Designing a minibinder against a bacterial thioredoxin-domain protein

The target was a thioredoxin domain-containing protein from the bacterial candidate phyla, and the binder was a helical protein of 88 residues.

Target sequence: MKIIKIGAKWCPGCIVMKPRWKEIEEKDTALKTVYYDFDENKKEIQEYVKKGSNLPVFIFIGEDGKELERLQGEVTAEILLGLIKKYKNK

Starting binder: SVRRAYRELKRLIRRLRNAKSIAEKARIYREIIRLLVRDEDYIKAYEELSDEEREFLSNAGWSLYEADEEGLSDFRAFFENDKEFLNQ

Modelled complex:
Amino acid sequence: MKIIKIGAKWCPGCIVMKPRWKEIEEKDTALKTVYYDFDENKKEIQEYVKKGSNLPVFIFIGEDGKELERLQGEVTAEILLGLIKKYKNK
Amino acid sequence: SVRRAYRELKRLIRRLRNAKSIAEKARIYREIIRLLVRDEDYIKAYEELSDEEREFLSNAGWSLYEADEEGLSDFRAFFENDKEFLNQ
Repeated sequence: MKIIKIGAKWCPGCIVMKPRWKEIEEKDTALKTVYYDFDENKKEIQEYVKKGSNLPVFIFIGEDGKELERLQGEVTAEILLGLIKKYKNK
Repeated sequence: SVRRAYRELKRLIRRLRNAKSIAEKARIYREIIRLLVRDEDYIKAYEELSDEEREFLSNAGWSLYEADEEGLSDFRAFFENDKEFLNQ
């Protein structure tokens, strides 16, 4: 599984989520994540979000490239860790 | 302190609600973001905001984004030219 994280520099929830992701990713170095900026990565994000979307957005992508689950806005580390465990081998 | 940050954040939100021009709204909004980036107390204070206050800030951010796209402000330039804001 891979996680797509979408945010913006001007997005308050995105700033709040940054340290939560940092801690998770430091403890799980095998976790595959990618970050796209809403302003700088227009081509990469166009299939997932649009103007007005509730940023940040976190998308769990299976090994087959299909979307498994999507989170919008601020989420707790407990929710993220639970989904990472749930989709670890998907 | 978190209590002091919370009072200041509430004051900035009130000023943002009452702002009359796009330029004033952009200036206040950028200050809020700058404090969140620089100061953990403001992150904690933000987490104490109501759902309505968070939604208001989200909508304000999108409104300023749209104004920038229409050429009515350079809202995003502040965040793109300051290294403090370059990483998410």

The site comprised the target's Lys9–Trp10–Cys11 loop, the following helix bearing Pro12, Ile15, Val16 and Arg20, and neighbouring stretches around Asp39 and Lys51. Every structure and binding outcome here was computed rather than measured. Each candidate was built from the best design so far, the baseline, and compared with it. Changed residues are always the binder's, and the partners they touch are the target's.

1. Tyr65Asn and Glu80Asn altered helices 4 and 5. Tyr65 had rested against Trp10, Phe38 and Lys51 and hydrogen-bonded to Lys42, while Glu80 had no stable partner. The interface was predicted to bind better, and this became the baseline. Asn65 kept Trp10 and hydrogen-bonded to Asp39, and Asn80 hydrogen-bonded to Lys9. Either polar contact could have helped.

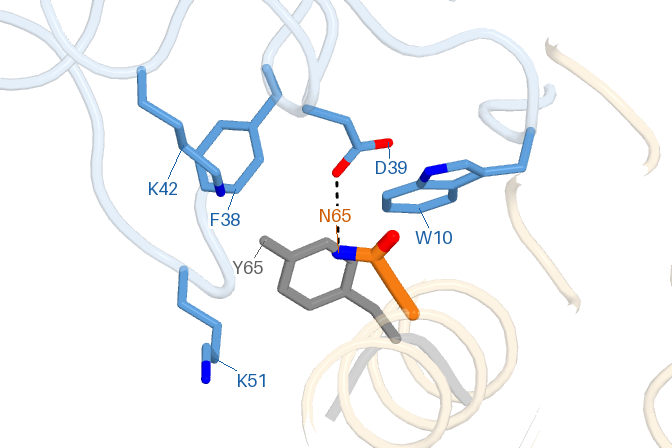
Tyr65Asn beside Trp10, Phe38, Asp39 and Lys42, with the old side chain gray, the new one orange and target residues blue. Throughout, dashed lines are the polar contacts of just the one model drawn; the discussion ignores those that don't recur across predictions.

2. Leu36Gln replaced a helix 2 contact with Pro12 and Ile15, and Asn87Asp changed a tail residue that grazed Lys18. The computed call was worse. The pose shifted, Asp87 met Tyr35, and Gln36 found no lasting partner. Glutamine probably suited that nonpolar patch poorly.

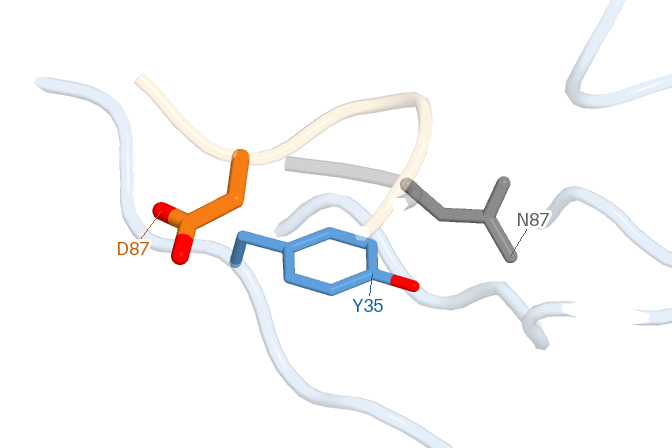
Asn87Asp near target Tyr35, with the old binder laid onto the new pose.

3. Glu66Lys reversed a helix 4 charge at the fringe of Lys51, and Phe79Met replaced a ring lying against Lys9 and Trp10. Carrying both, the binder was predicted to bind far worse than the baseline. Lys66 made no stable contact, and Met79 kept only Trp10. Reduced packing or repulsion between the lysines may have been responsible.

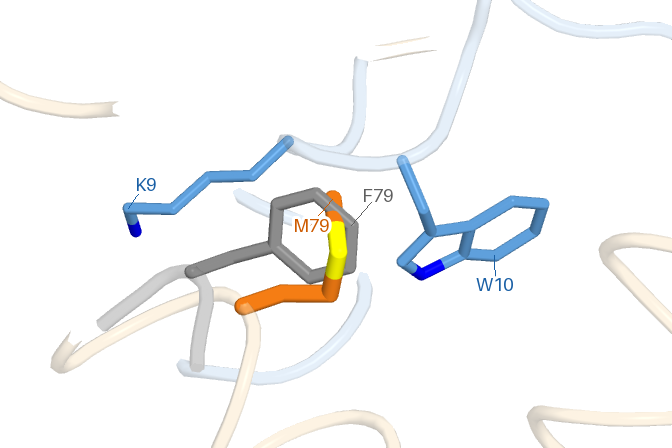
Phe79Met beside target Lys9 and Trp10.

4. Ile33Met changed a helix 2 residue touching Trp10, Pro12 and Ile15, and Asn65Arg replaced the partner of Trp10 and Asp39. Modelled binding improved, and both changes were carried forward. Met33 added Cys11, while Arg65 reached Phe38 and formed a salt bridge with Asp39, despite lying near the positive Lys42. The binder's Glu66 also paired with Lys51. Longer, flexible side chains seemed to fit here, though neither change was tested alone.

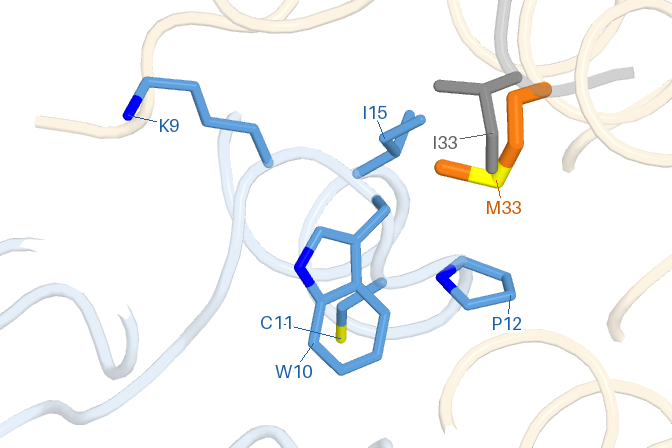
Ile33Met among target Trp10, Cys11, Pro12 and Ile15.

5. Glu47Phe replaced a helix 3 residue that touched Val16 and paired with Arg20. Trp62Arg replaced a ring nestled among Trp10, Phe38, Lys51 to Ser53 and Leu55, hydrogen-bonded to the Ser53 backbone. The prediction was far worse. Phe47 lay against Val16, Arg20 and Glu74, but Arg62 made only a hydrogen bond to Asn54. Emptying the tryptophan's pocket was the likely cost, perhaps compounded by the lost salt bridge.

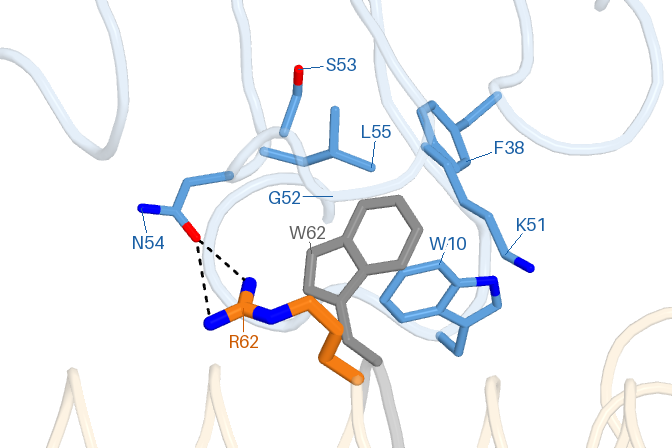
Trp62Arg near target Trp10, Phe38, Ser53 and Asn54.

6. Glu69Gln and Arg76Ala neutralized the partners of Lys42 and Asp39, respectively; Arg76 had also leaned on Trp10. The binder was expected to bind worse than the baseline. Gln69 only brushed Lys42 and Ala76 lost contact, suggesting that at least one of these charged residues was useful.

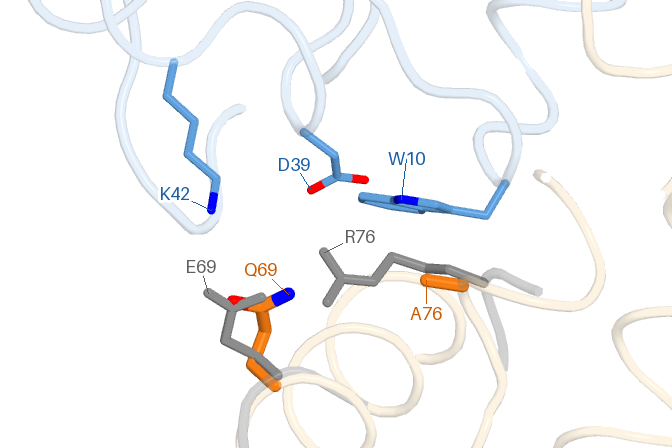
Arg76Ala and Glu69Gln near target Trp10, Asp39 and Lys42.

7. Met33Phe changed the contact with Trp10, Cys11, Pro12 and Ile15, and Glu66Leu replaced the acid paired with Lys51. The predicted interface was far weaker. Phe33 kept the same partners, and Leu66 still touched Lys51, but the binder's Glu69 switched from Lys42 to Lys51. Disturbed charge pairing or a poorly fitting ring may have contributed, though the contacts hardly explained so large a drop.

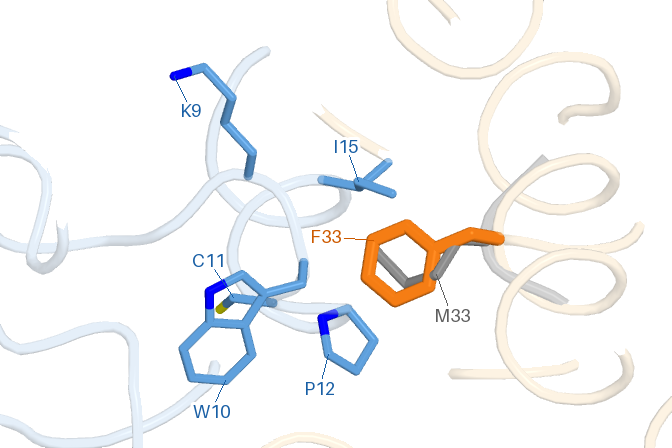
Met33Phe among target Trp10, Cys11, Pro12 and Ile15.

8. Glu66Ile also replaced the partner of Lys51, while Gln88Glu altered the terminal residue resting on Tyr35. The computed verdict was worse. Ile66 lost contact, Glu88 only skimmed Lys18 and Tyr35, and the binder's Glu69 again left Lys42 for Lys51. One acid apparently could not serve both lysines.

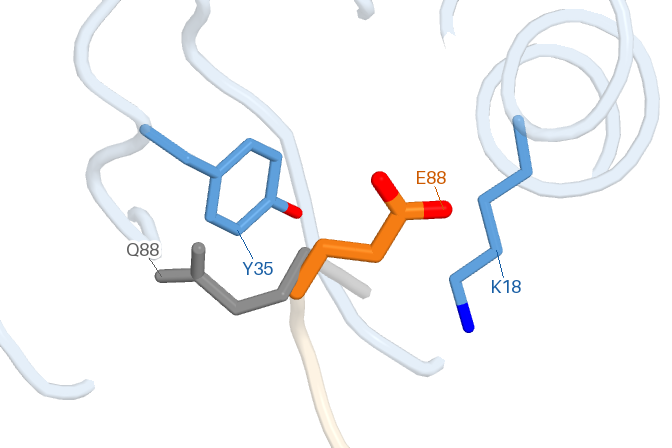
Gln88Glu near target Lys18 and Tyr35.

9. Tyr29His changed a helix 2 residue that touched Trp10 and hydrogen-bonded to its backbone. Arg65Tyr restored the starting residue in place of the bridge to Asp39. With these, the binder was predicted to bind worse than the baseline. His29 preserved both interactions. Tyr65 recovered its original contacts, but its Asp39 bridge and the binder's Glu66–Lys51 pairing were gone, making position 65 the likelier cause.

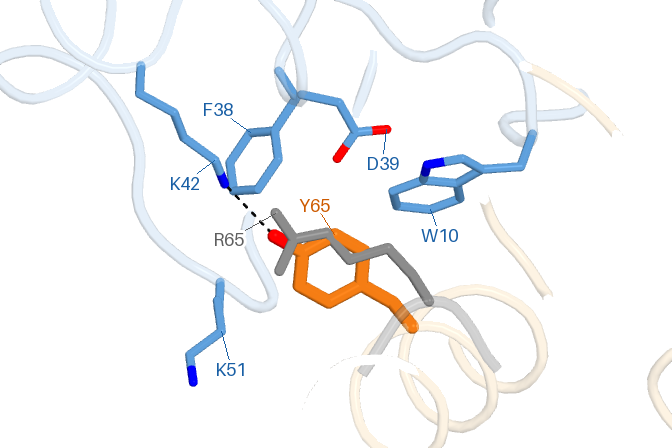
Arg65Tyr among target Trp10, Phe38, Asp39, Lys42 and Lys51.

10. Arg54Glu reversed a helix 4 charge just within reach of Glu74. Leu86Lys changed a tail residue that touched Lys9 and made a backbone hydrogen bond to Lys18. Modelled binding was about the same, and the baseline stayed. Glu54 sat near the like-charged Glu74, and Lys86 scarcely reached Lys9. Both positions were probably too peripheral to matter much.

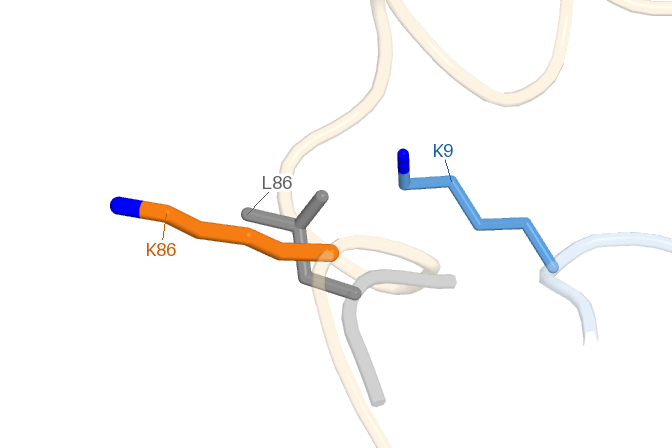
Leu86Lys near target Lys9.

11. Glu66Trp and Phe85Trp replaced the partners of Lys51 and Ile15. The predicted result was far worse. Trp66 touched Lys51 without a salt bridge, Trp85 had no stable contact, and the binder's Leu36 and Glu69 lost Ile15 and Lys42, respectively. The extra bulk may have unsettled neighbouring contacts.

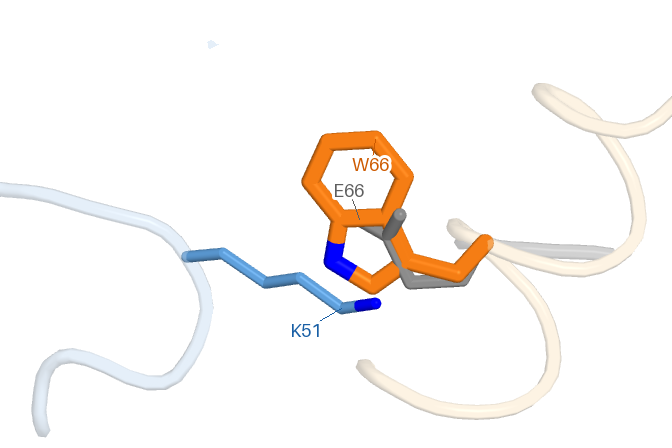
Glu66Trp beside target Lys51.

12. Glu47Asp shortened the acid touching Val16 and Arg20, and Leu86Ala trimmed the tail residue contacting Lys9 and Lys18. The binder was expected to bind like the baseline, which was retained. Asp47 still paired with Arg20 and Ala86 kept the backbone bond to Lys18, so the lost packing on Val16 and Lys9 seemed dispensable.

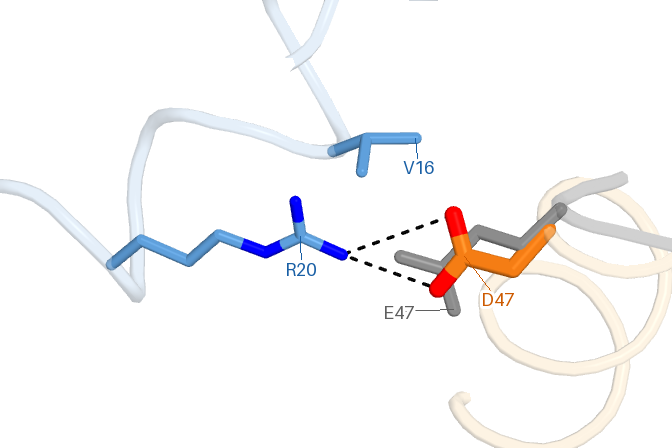
Glu47Asp beside target Val16 and Arg20.

13. Val37Leu enlarged a helix 2 contact with Ile15, alongside Leu86Ala at the tail's contact with Lys9 and Lys18. The computed interface bound about as well, so neither was kept. Leu37 merely grazed Ile15, and Ala86 lost the Lys18 bond. These edge contacts evidently added little.

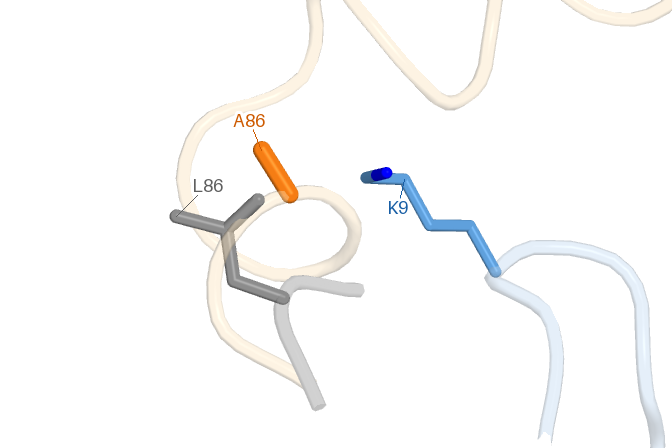
Leu86Ala near target Lys9.

14. Tyr29Phe removed the hydroxyl bonded to the Trp10 backbone, and Leu86Gly removed the side chain touching Lys9. The prediction showed no real difference, and the baseline stood. Phe29 traded Trp10 for Pro12, while Gly86 made only glancing contacts. The hydrogen bond appeared inessential, perhaps offset by the new packing.

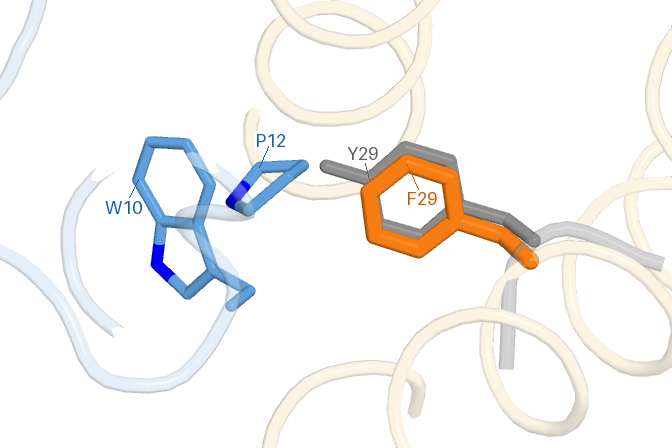
Tyr29Phe beside target Trp10 and Pro12.

15. Trp62Phe shrank the ring in the pocket by Phe38 and Leu55, and Phe75Tyr added a hydroxyl to a helix 5 ring touching Trp10. The binder was predicted to bind far worse than the baseline. Tyr75 kept Trp10, but Phe62 retained only Trp10 and Gly52. Phenylalanine is smaller and lacks the indole NH to bond with the Ser53 backbone, which plausibly explained much of the loss.

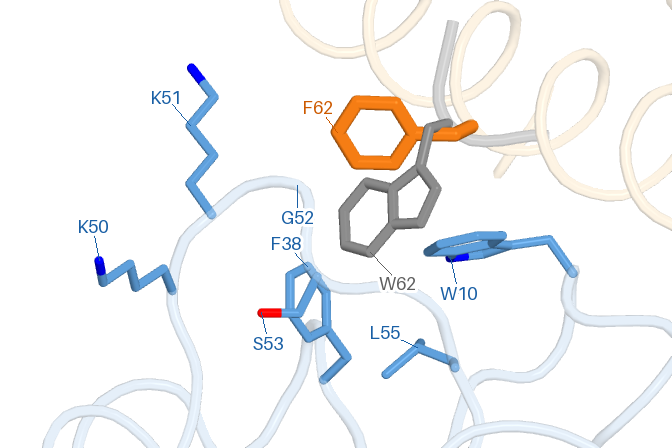
Trp62Phe near target Trp10, Phe38, Gly52, Ser53 and Leu55.

16. Arg65Leu and Glu66Pro replaced the helix 4 partners of Asp39 and Lys51. Modelled binding was worse. Leu65 touched only Trp10, and Pro66 had no steady partner. Losing both salt bridges probably hurt, and proline may have strained the helix.

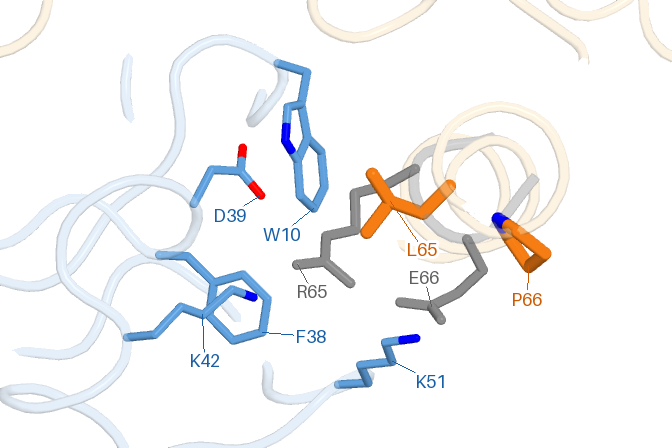
Arg65Leu and Glu66Pro near target Trp10, Asp39 and Lys51.

17. Ser58Pro changed a helix 4 residue that brushed Asn54, and Phe75Ile replaced a ring against Trp10. The computed call was far worse. Pro58 reached Pro12 and Ile75 still touched Trp10, but the binder's Arg65 lost Phe38 and its Arg76 lost Trp10. Helix distortion or the missing ring could have loosened this region.

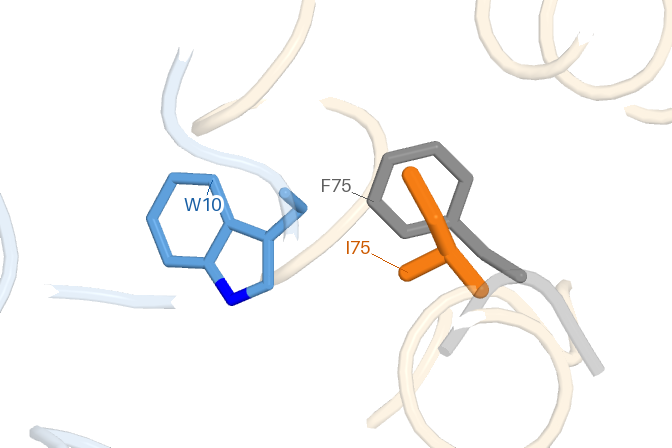
Phe75Ile beside target Trp10.

18. Met33Asp put an acid against the patch from Trp10 to Ile15, and Arg76Lys changed the base touching Trp10 and paired with Asp39. The binder was expected to bind far worse than the baseline. Asp33 kept only Ile15, and Lys76 touched Asp39 without a salt bridge. A short, charged side chain on a nonpolar surface was a likely penalty, though either change could have contributed.

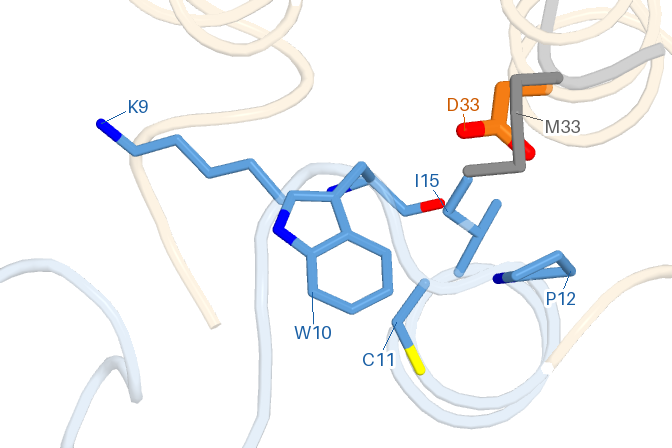
Met33Asp near target Trp10, Cys11, Pro12 and Ile15.

The best design was candidate 4, which differed from the start by Ile33Met, Tyr65Arg and Glu80Asn. It was predicted to bind better than the starting binder, with a confidently modelled interface.

Final binder: SVRRAYRELKRLIRRLRNAKSIAEKARIYREIMRLLVRDEDYIKAYEELSDEEREFLSNAGWSLREADEEGLSDFRAFFNNDKEFLNQ

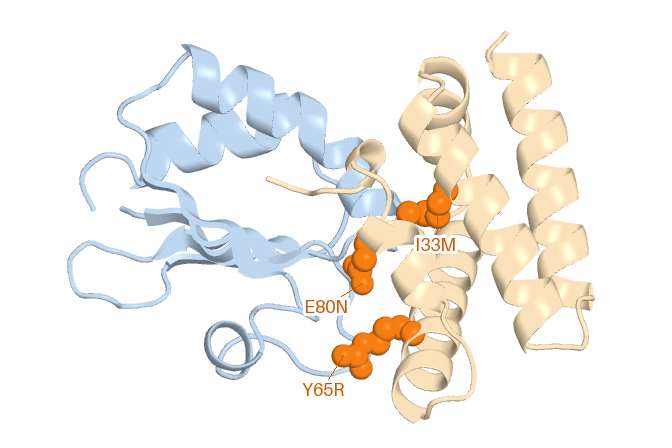
The final complex, target pale blue and binder pale orange, with side chains that differ from the start as orange spheres.

Because changes came in pairs, individual preferences remained inferences. The predictions favored enclosing the target's Trp10 with the binder's Met33, Trp62, Phe75 and Phe79, with Trp62 also filling the pocket by Phe38 and Leu55, and Leu36 covering Pro12 and Ile15. Around that core they favored complementary polar groups on the binder: Arg65 and Arg76 for Asp39, Glu66 for Lys51, Glu69 for Lys42 and Asn80 for Lys9. Binder positions 29, 37, 54 and 86 tolerated the substitutions seen in the neutral candidates, and 47 accepted a shorter acid. The predictions argued against replacing Trp62, putting polar residues at 33 or 36, giving up the acid at 66, or introducing proline into helix 4.